The target is a glyoxalase from Cyanophyceae.

Target sequence: MAQAKEFYIHGLGCELGRESRLALILNFFGHQVVTHFTPDLPPPQKGIYPRHFGLIFTTLEDWQRILARAKSQGLNFYEPEKLRFPGLITEHRTFFLADPFHNLIEFKFYSHPEAIFGGRELAQVGDR

Starting minibinder sequence: MPATEANARRVAALVPPDQLVRVIIDGDNLTLIYGLRGRPYLELSLSFDDEAEFDAWVEEQRR

Computed backbone of the complex, before any changes:
Amino acid sequence: MAQAKEFYIHGLGCELGRESRLALILNFFGHQVVTHFTPDLPPPQKGIYPRHFGLIFTTLEDWQRILARAKSQGLNFYEPEKLRFPGLITEHRTFFLADPFHNLIEFKFYSHPEAIFGGRELAQVGDR
Amino acid sequence: MPATEANARRVAALVPPDQLVRVIIDGDNLTLIYGLRGRPYLELSLSFDDEAEFDAWVEEQRR
């Protein structure tokens, strides 16, 4: 309970929606996210691709703001900020945080908004 | 387990239709992007070991 509040509310600045003994409901940047409390911690995932969730920001300023907050709050970076696929339509800035429960959270900003809404998916090797 | 169109439709059905942006199938991975314009979009990247794990995850989200 307290670790989730420290990471999401204090660290990331999410608003508390509702709390019970078994769950914390958060306003996660306009999305309702429910964290369930259990005595069993799930094992850490191998890499980032088996499962993660994240946000795609629509302005660079907002992405930079959350990055600066994550650094100033000392949150756990699973991967530091980087630019992926420079010069390509899928070019984006990204970083990953790990919450206290080994969930990976990705924060993205696409240089070209059309990459968010692409039609038929043409996967590039090792990307999203 | 390989991501299927049937499973992609089940995942897409978890969000309101006016918020669905995209569902991407890439090998074993399903990626769901959804949200309202003017806010950051949420992205879920999902892989499951088997259909039972997928089914359980879907039912958990409906709560």

Nothing here was measured: all structures and effects on binding are model predictions.

## Trial 1: V21T, S45N

The binder's Val21 rests against target Ile116 and Phe117, while its Ser45, in the third strand, pairs backbone to backbone with target His52. With V21T and S45N, the design is predicted to bind more tightly than the starting one, and both substitutions are kept.

The side-chain amide of Asn45 can reach farther than a serine hydroxyl, and the residue hydrogen-bonds to His52. Thr21 only grazes Phe117, but the pose shifts, bringing binder Leu20 and Arg22 against that ring and Arg22 into a hydrogen bond with the target's Ile116 backbone. Either change could underlie the gain.

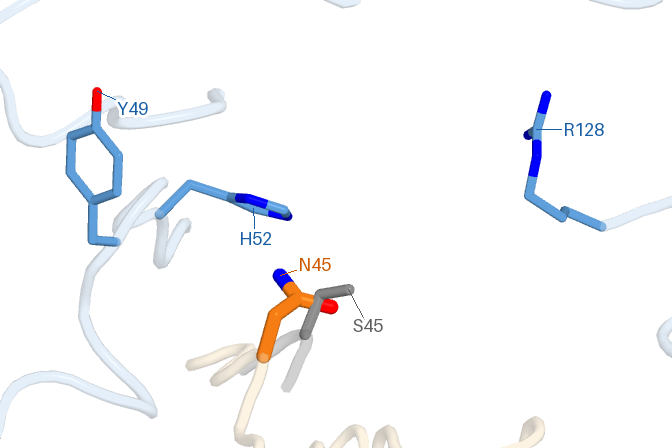
S45N near target Tyr49, His52 and Arg128, with the old side chain gray, the new one orange and target residues blue. The close-ups each come from a single predicted structure, whose polar contacts are dashed; some don't hold up in repeat predictions, and the text doesn't count them.

## Trial 2: R22E, L42D, F48Y

Binder Arg22 hydrogen-bonds to the backbone of target Ala115 and Ile116. Binder Leu42 lies against target Phe28 and His31, and binder Phe48 has no consistent contact. For the R22E, L42D and F48Y variant, the predicted verdict is a severely impaired binder.

No reliable complex emerges. Glutamate cannot donate arginine's hydrogen bonds, and aspartate puts charge against an aromatic surface, so either could be responsible.

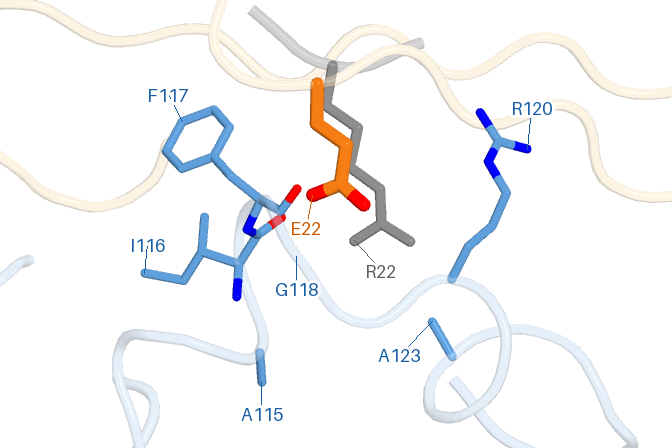
R22E laid onto the earlier design's pose, near target Ala115, Ile116 and Phe117.

## Trial 3: G35D, L42E, E60D

Binder Gly35 grazes target His31 close to Leu42, and binder Glu60, in the second helix, hydrogen-bonds to target His36. The computed effect of G35D, L42E and E60D on binding is strongly negative.

The binder has no dependable placement. Two new carboxylates near His31, one replacing a hydrophobic contact with Phe28, may be costly to bury.

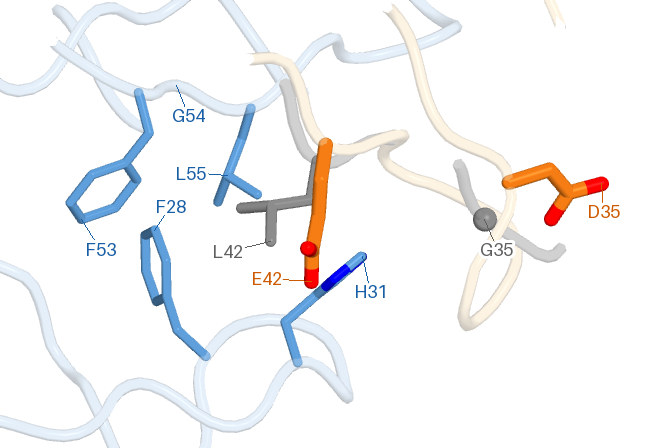
L42E and G35D with target Phe28, His31 and Leu55.

## Trial 4: V11A, L46N, E53A

The binder's helical Val11 and Glu53 and its third-strand Leu46 have no lasting target contact. When V11A, L46N and E53A enter the best design so far, predicted binding improves, and all three carry forward.

Asn46 brushes target Pro50 and Arg51, while both alanines stay clear. These faint contacts do not explain the gain.

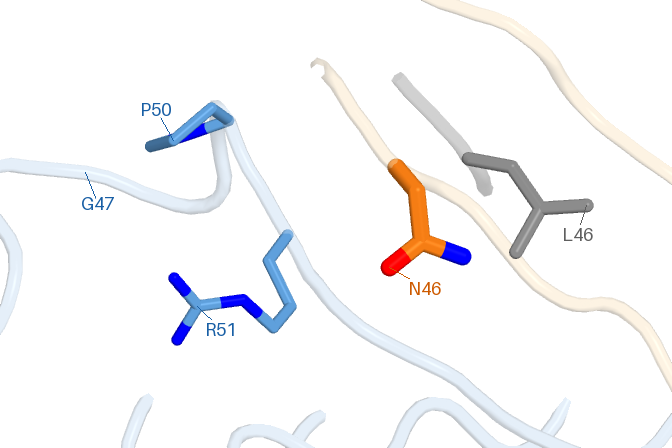
L46N beside target Gly47, Pro50 and Arg51.

## Trial 5: L20E, N45S

Binder Leu20 leans on target Phe117, and binder Asn45 hydrogen-bonds to target His52. The variant with L20E and N45S is expected to bind about as tightly as the best design so far, which stays in place.

Glu20 still touches Phe117, perhaps through its methylene groups. Ser45 keeps the backbone pairing but loses the additional hydrogen bond, suggesting that this bond is dispensable unless Glu20 compensates.

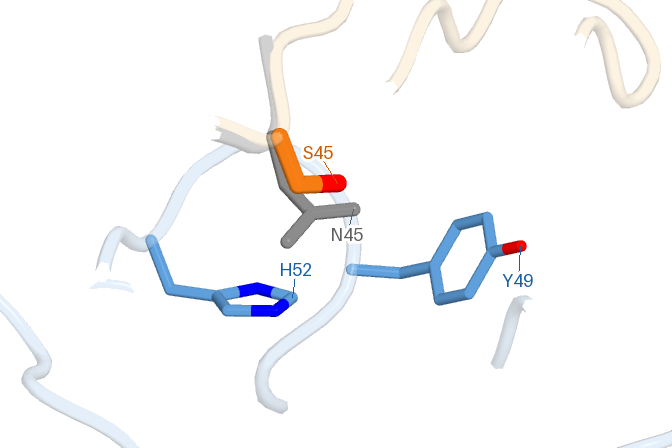
N45S next to target Tyr49 and His52.

## Trial 6: A3L, N7H, N29H, E51Q

Binder Asn29, in the second strand, just reaches target Tyr49, while binder Ala3, Asn7 and Glu51 make no regular contact. The predicted verdict on A3L, N7H, N29H and E51Q is an improved binder, and the set is retained.

His29 lies against Tyr49 and hydrogen-bonds to its backbone, a combination suited to a polar ring. As the only substituted residue touching the target, it is the likeliest contributor, although it is not tested alone.

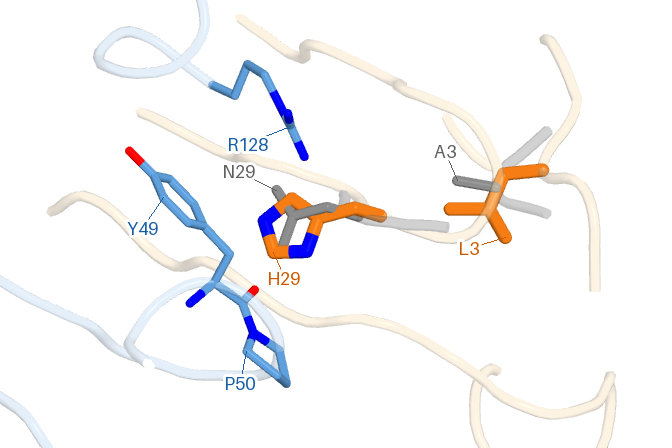
N29H and A3L, with target Tyr49, Pro50 and Arg128.

## Trial 7: H29F, P40N, S47W

Binder His29 contacts target Tyr49, the loop residue Pro40 contacts target His31 and Phe57, and Ser47 pairs with the backbone of target Pro50. The modelled effect of H29F, P40N and S47W is roughly neutral, and they are not adopted.

Phe29 keeps the ring contact without the hydrogen bond, Asn40 adds hydrogen bonds to target Phe29 and His31, and Trp47 moves to target Arg51. Binder Tyr34 and Leu42 each lose an interaction with His31, so gains and losses may cancel.

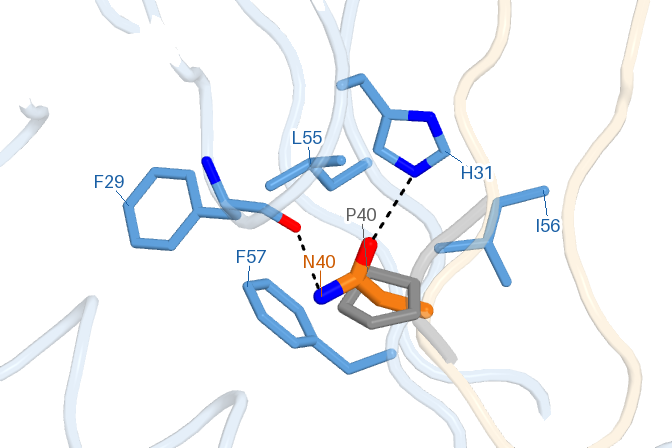
P40N among target Phe29, His31 and Phe57.

## Trial 8: I25L, Q61R, R63Q

Binder Ile25 and Gln61 have no persistent contact, and the terminal Arg63 brushes target Gln32. Introducing I25L, Q61R and R63Q improves predicted binding, making this the best design so far.

None of the new residues steadily touches the target. An effect on the binder's own fold is possible, but the contacts offer no explanation.

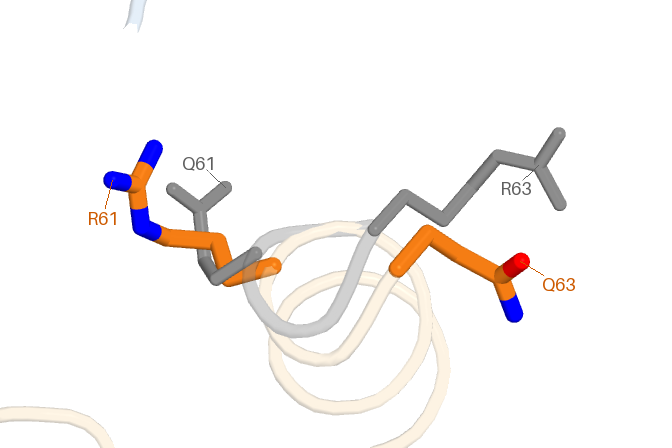
R63Q and Q61R, with no target residue close enough to draw.

## Trial 9: I24F, G35S, Y41M

Binder Tyr41 pairs with the backbone of target Ile56 and nestles against Ile56, Thr58, Ile116 and Phe117. Binder Ile24 and Gly35 graze target Leu122 and His31, respectively. With I24F, G35S and Y41M, the design is predicted to bind far more loosely.

Met41 loses Thr58, Ser35 still grazes His31, and Phe24 reaches target Gln124, Val125 and Arg128. The pose shifts, pulling binder Leu20 and Arg22 off Phe117, a loss that the new contacts apparently cannot offset.

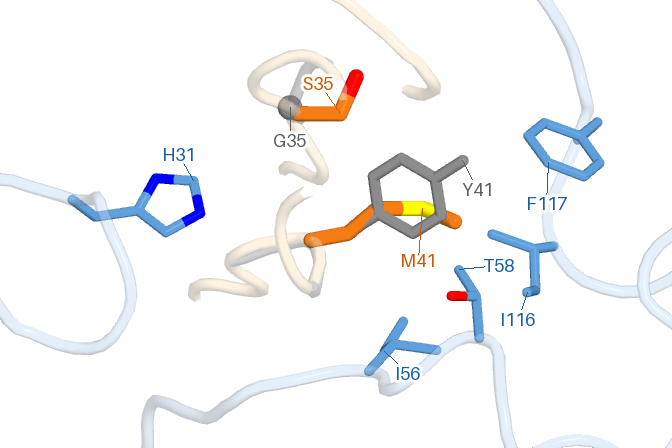
Y41M and G35S with target His31, Ile56, Thr58, Ile116 and Phe117.

## Trial 10: R22E, S47V

Binder Arg22 engages target Ala115 through Phe117, and binder Ser47 pairs with target Pro50. For R22E with S47V, the computed verdict is a greatly impaired binder.

The complex cannot be modelled with confidence. Position 47 accommodates tryptophan in trial 7, so suspicion falls mainly on glutamate, which would repel the backbone carbonyls that arginine can bond to.

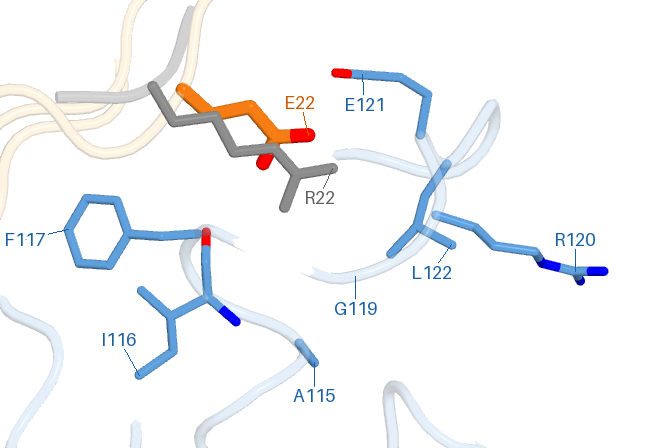
R22E superimposed on the earlier design's pose, beside target Ala115, Ile116 and Phe117.

## Trial 11: T21V, G35Q, L42M

Binder Thr21 and Gly35 lightly touch target Phe117 and His31, respectively, and Leu42 sits against target Phe28 and His31. The predicted effect of T21V, G35Q and L42M is sharply negative.

Val21 gains contact with Phe117 and Gln35 stays marginal. Met42 extends to target Leu55 but loses the backbone hydrogen bond to His31. The pose shifts, and the binder's Leu20 and Ile33 leave Phe117 while its Arg22 loses the bond to Ile116, which may account for the decline.

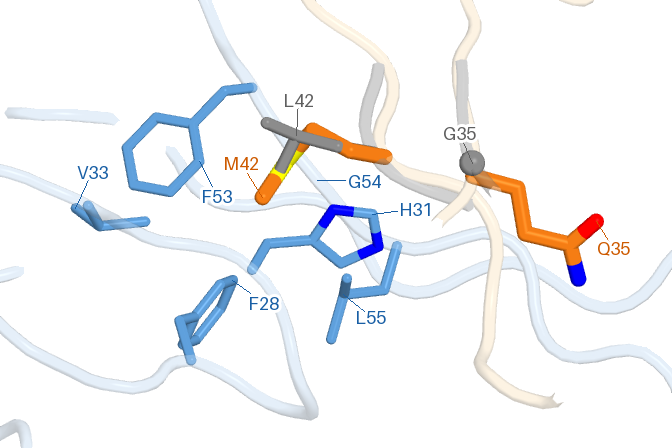
L42M and G35Q near target Phe28, His31 and Leu55.

## Trial 12: L20V, I24M, L42M

Binder Leu20 meets target Phe117, Ile24 skims target Leu122, and Leu42 covers target Phe28. When L20V, I24M and L42M are introduced, modelled binding weakens greatly.

No trustworthy pose results. All three remain hydrophobic, which suggests that shape matters too, and L42M is shared with trial 11.

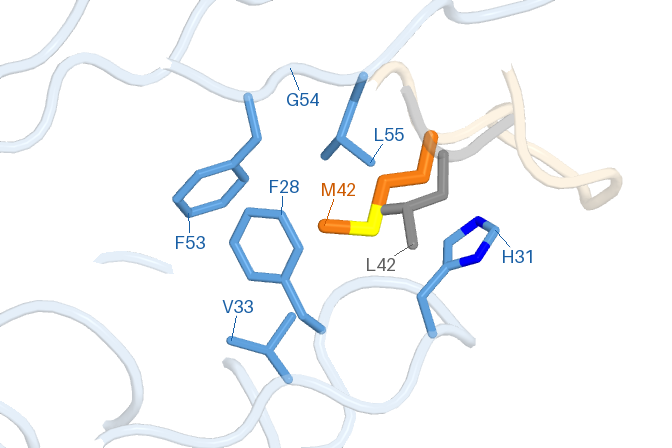
L42M with target Phe28, His31 and Val33.

## Trial 13: Y41F, E43R

Binder Tyr41 contacts target Ile56, Thr58, Ile116 and Phe117. Binder Glu43 forms a salt bridge with target Lys108, close to the like-charged Glu106. The Y41F and E43R variant is expected to bind more loosely than the best design so far.

Both backbone pairings survive. Phe41 no longer packs against Ile56, while Arg43 does, and also bridges to Glu106 but sits near Lys108. Reversing the charge thus exchanges one repulsion for another. Either this arrangement or the missing tyrosine hydroxyl may be at fault.

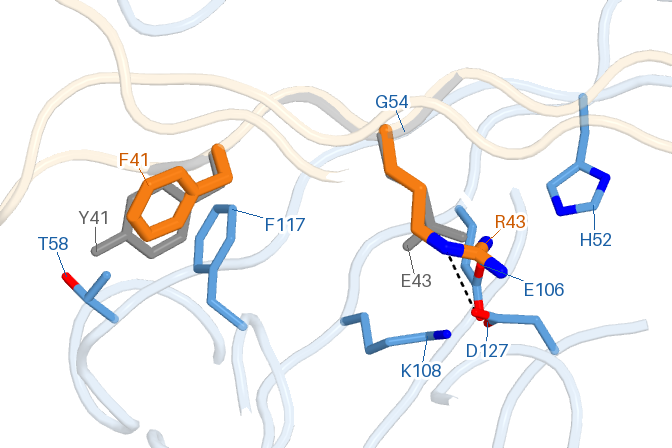
Y41F and E43R with target Thr58, Glu106, Lys108 and Phe117.

## Trial 14: L20F, L42E, E43S

Binder Leu20, Leu42 and Glu43 contact target Phe117, Phe28 and Lys108, respectively. The predicted verdict for L20F, L42E and E43S is a much poorer binder.

Its placement is uncertain. Serine cannot form the salt bridge and glutamate again replaces a hydrophobic contact, probably undermining two adjacent positions in the pairing strand.

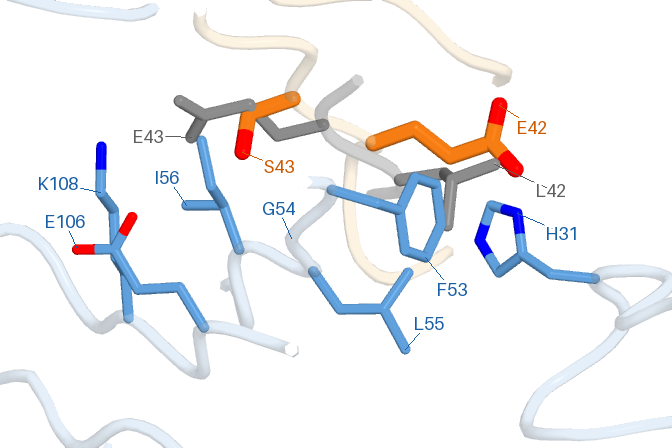
E43S and L42E near target His31, Gly54, Glu106 and Lys108.

## Trial 15: L20Y, I33V, E60R

Binder Leu20 and Ile33 both touch target Phe117, and Ile33 also touches target Ile56. Binder Glu60 now only skims target His36. The computed effect of L20Y, I33V and E60R is heavily negative.

No convincing complex forms. Tyrosine may crowd Phe117 while the shorter valine leaves a gap, though the charge reversal could also contribute.

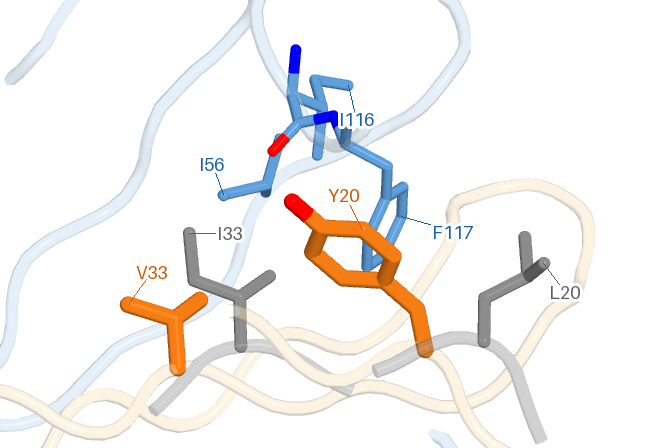
L20Y and I33V laid onto the earlier design's pose, with target Ile56, Ile116 and Phe117.

## Trial 16: D26N, T31E, N45D

Binder Asp26 and Thr31 lack steady contacts, whereas Asn45 bonds to target His52. Adding D26N, T31E and N45D greatly weakens predicted binding.

The binder finds no reliable position. Neutral serine and asparagine both serve at position 45, so charge there may be unwelcome, but the other substitutions could instead disturb the binder's sheet.

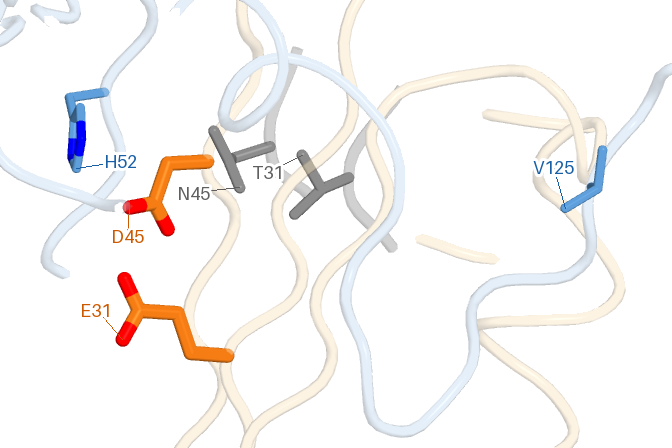
N45D and T31E with target His52 and Val125.

## Trial 17: L20Y, G35E, N46F

Binder Leu20 rests on target Phe117, Gly35 grazes target His31, and Asn46 brushes target Pro50 and Arg51. With L20Y, G35E and N46F, the design is modelled as a far looser binder.

In a shifted pose, Tyr20 meets target Asp127, Glu35 meets Phe117 and Phe46 meets Arg51. Binder Arg22, Ile33 and Tyr34 lose interactions with target Ile116, Ile56 and His31, respectively. The larger side chains seem incompatible with the earlier arrangement.

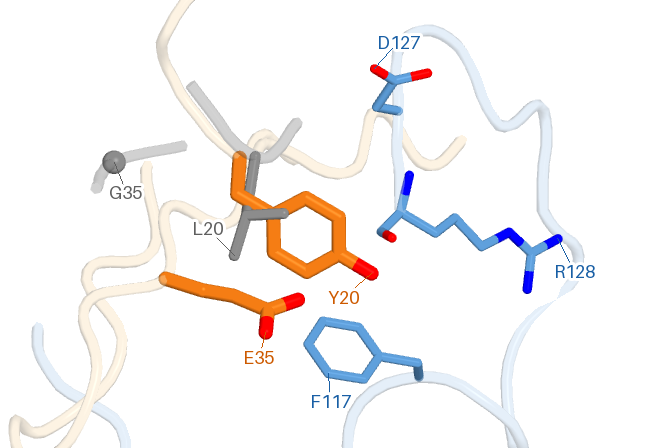
L20Y and G35E with the old binder laid onto the new pose, near target Phe117, Asp127 and Arg128.

## Trial 18: G38N, Y41W, E43I, S47M

Binder Gly38 lies in a loop just touching target Thr58, while Tyr41, Glu43 and Ser47 pair with target Ile56, Gly54 and Pro50, respectively. The predicted verdict on G38N, Y41W, E43I and S47M is severe impairment.

No pose is well supported. Tryptophan may overfill the tyrosine's site, and isoleucine gives up the salt bridge to target Lys108.

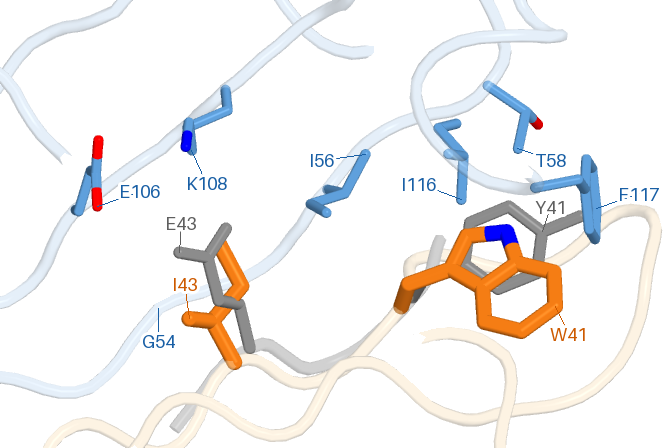
Y41W and E43I among target Ile56, Thr58, Lys108 and Phe117.

## Trial 19: R22Q, I24L, G38V, L42I

Binder Arg22 bonds to target Ala115 and Ile116, and Leu42 abuts target Phe28 and His31. Binder Ile24 and Gly38 make only glancing contacts. The expected effect of R22Q, I24L, G38V and L42I is strongly negative.

The complex is again unresolved. Glutamine lacks arginine's reach and charge, isoleucine branches closer to the backbone than leucine, and valine may strain the loop. Their effects cannot be separated.

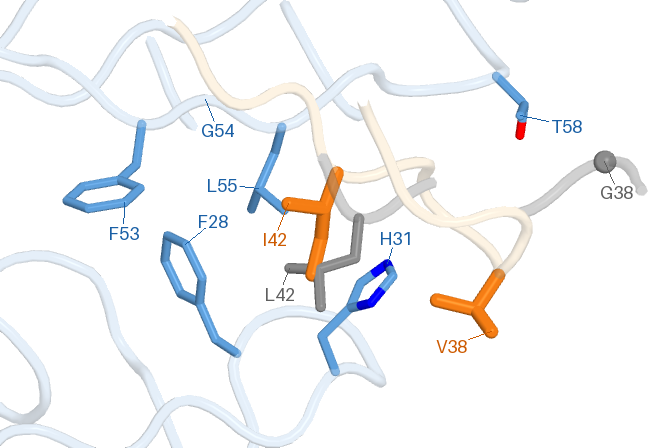
L42I and G38V with target Phe28, His31 and Thr58.

## What the predictions favor

The best design overall comes from trial 8 and accumulates the substitutions of trials 1, 4, 6 and 8. It has a confidently modelled interface and is predicted to bind far better than the starting design.

Final sequence: MPLTEAHARRAAALVPPDQLTRVILDGDHLTLIYGLRGRPYLELNNSFDDQAAFDAWVEERRQ

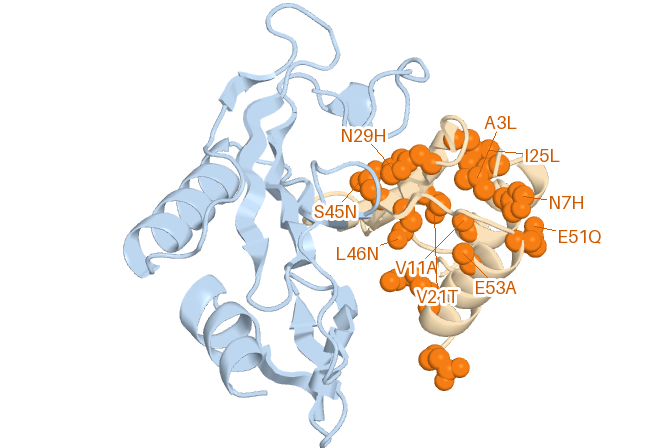
The final complex, with the target pale blue, the binder pale orange and side chains that differ from the start as orange spheres.

The predictions favor a binder strand whose residues 41, 43, 45 and 47 pair with the backbone of target Ile56, Gly54, His52 and Pro50. Along it, they favor tyrosine at 41 against Ile56 and Phe117, leucine at 42 against Phe28 and His31, glutamate at 43 opposite Lys108, and a small neutral polar residue at 45. On one flank, binder Arg22 donates hydrogen bonds to the target's Ala115 and Ile116 backbone, while Leu20 and Ile33 enclose Phe117. On the other, a ring at binder position 29 suits target Tyr49.

Changes to avoid are replacement of binder Arg22, Tyr41, Leu42 or Glu43, aromatic residues or valine at 20, and added side chains at Gly35 or Gly38. Each appears only alongside other substitutions, so these warnings are inferences. Taken together, the predictions favor preserving the paired strand and the contacts around target Phe117 while varying the binder's periphery.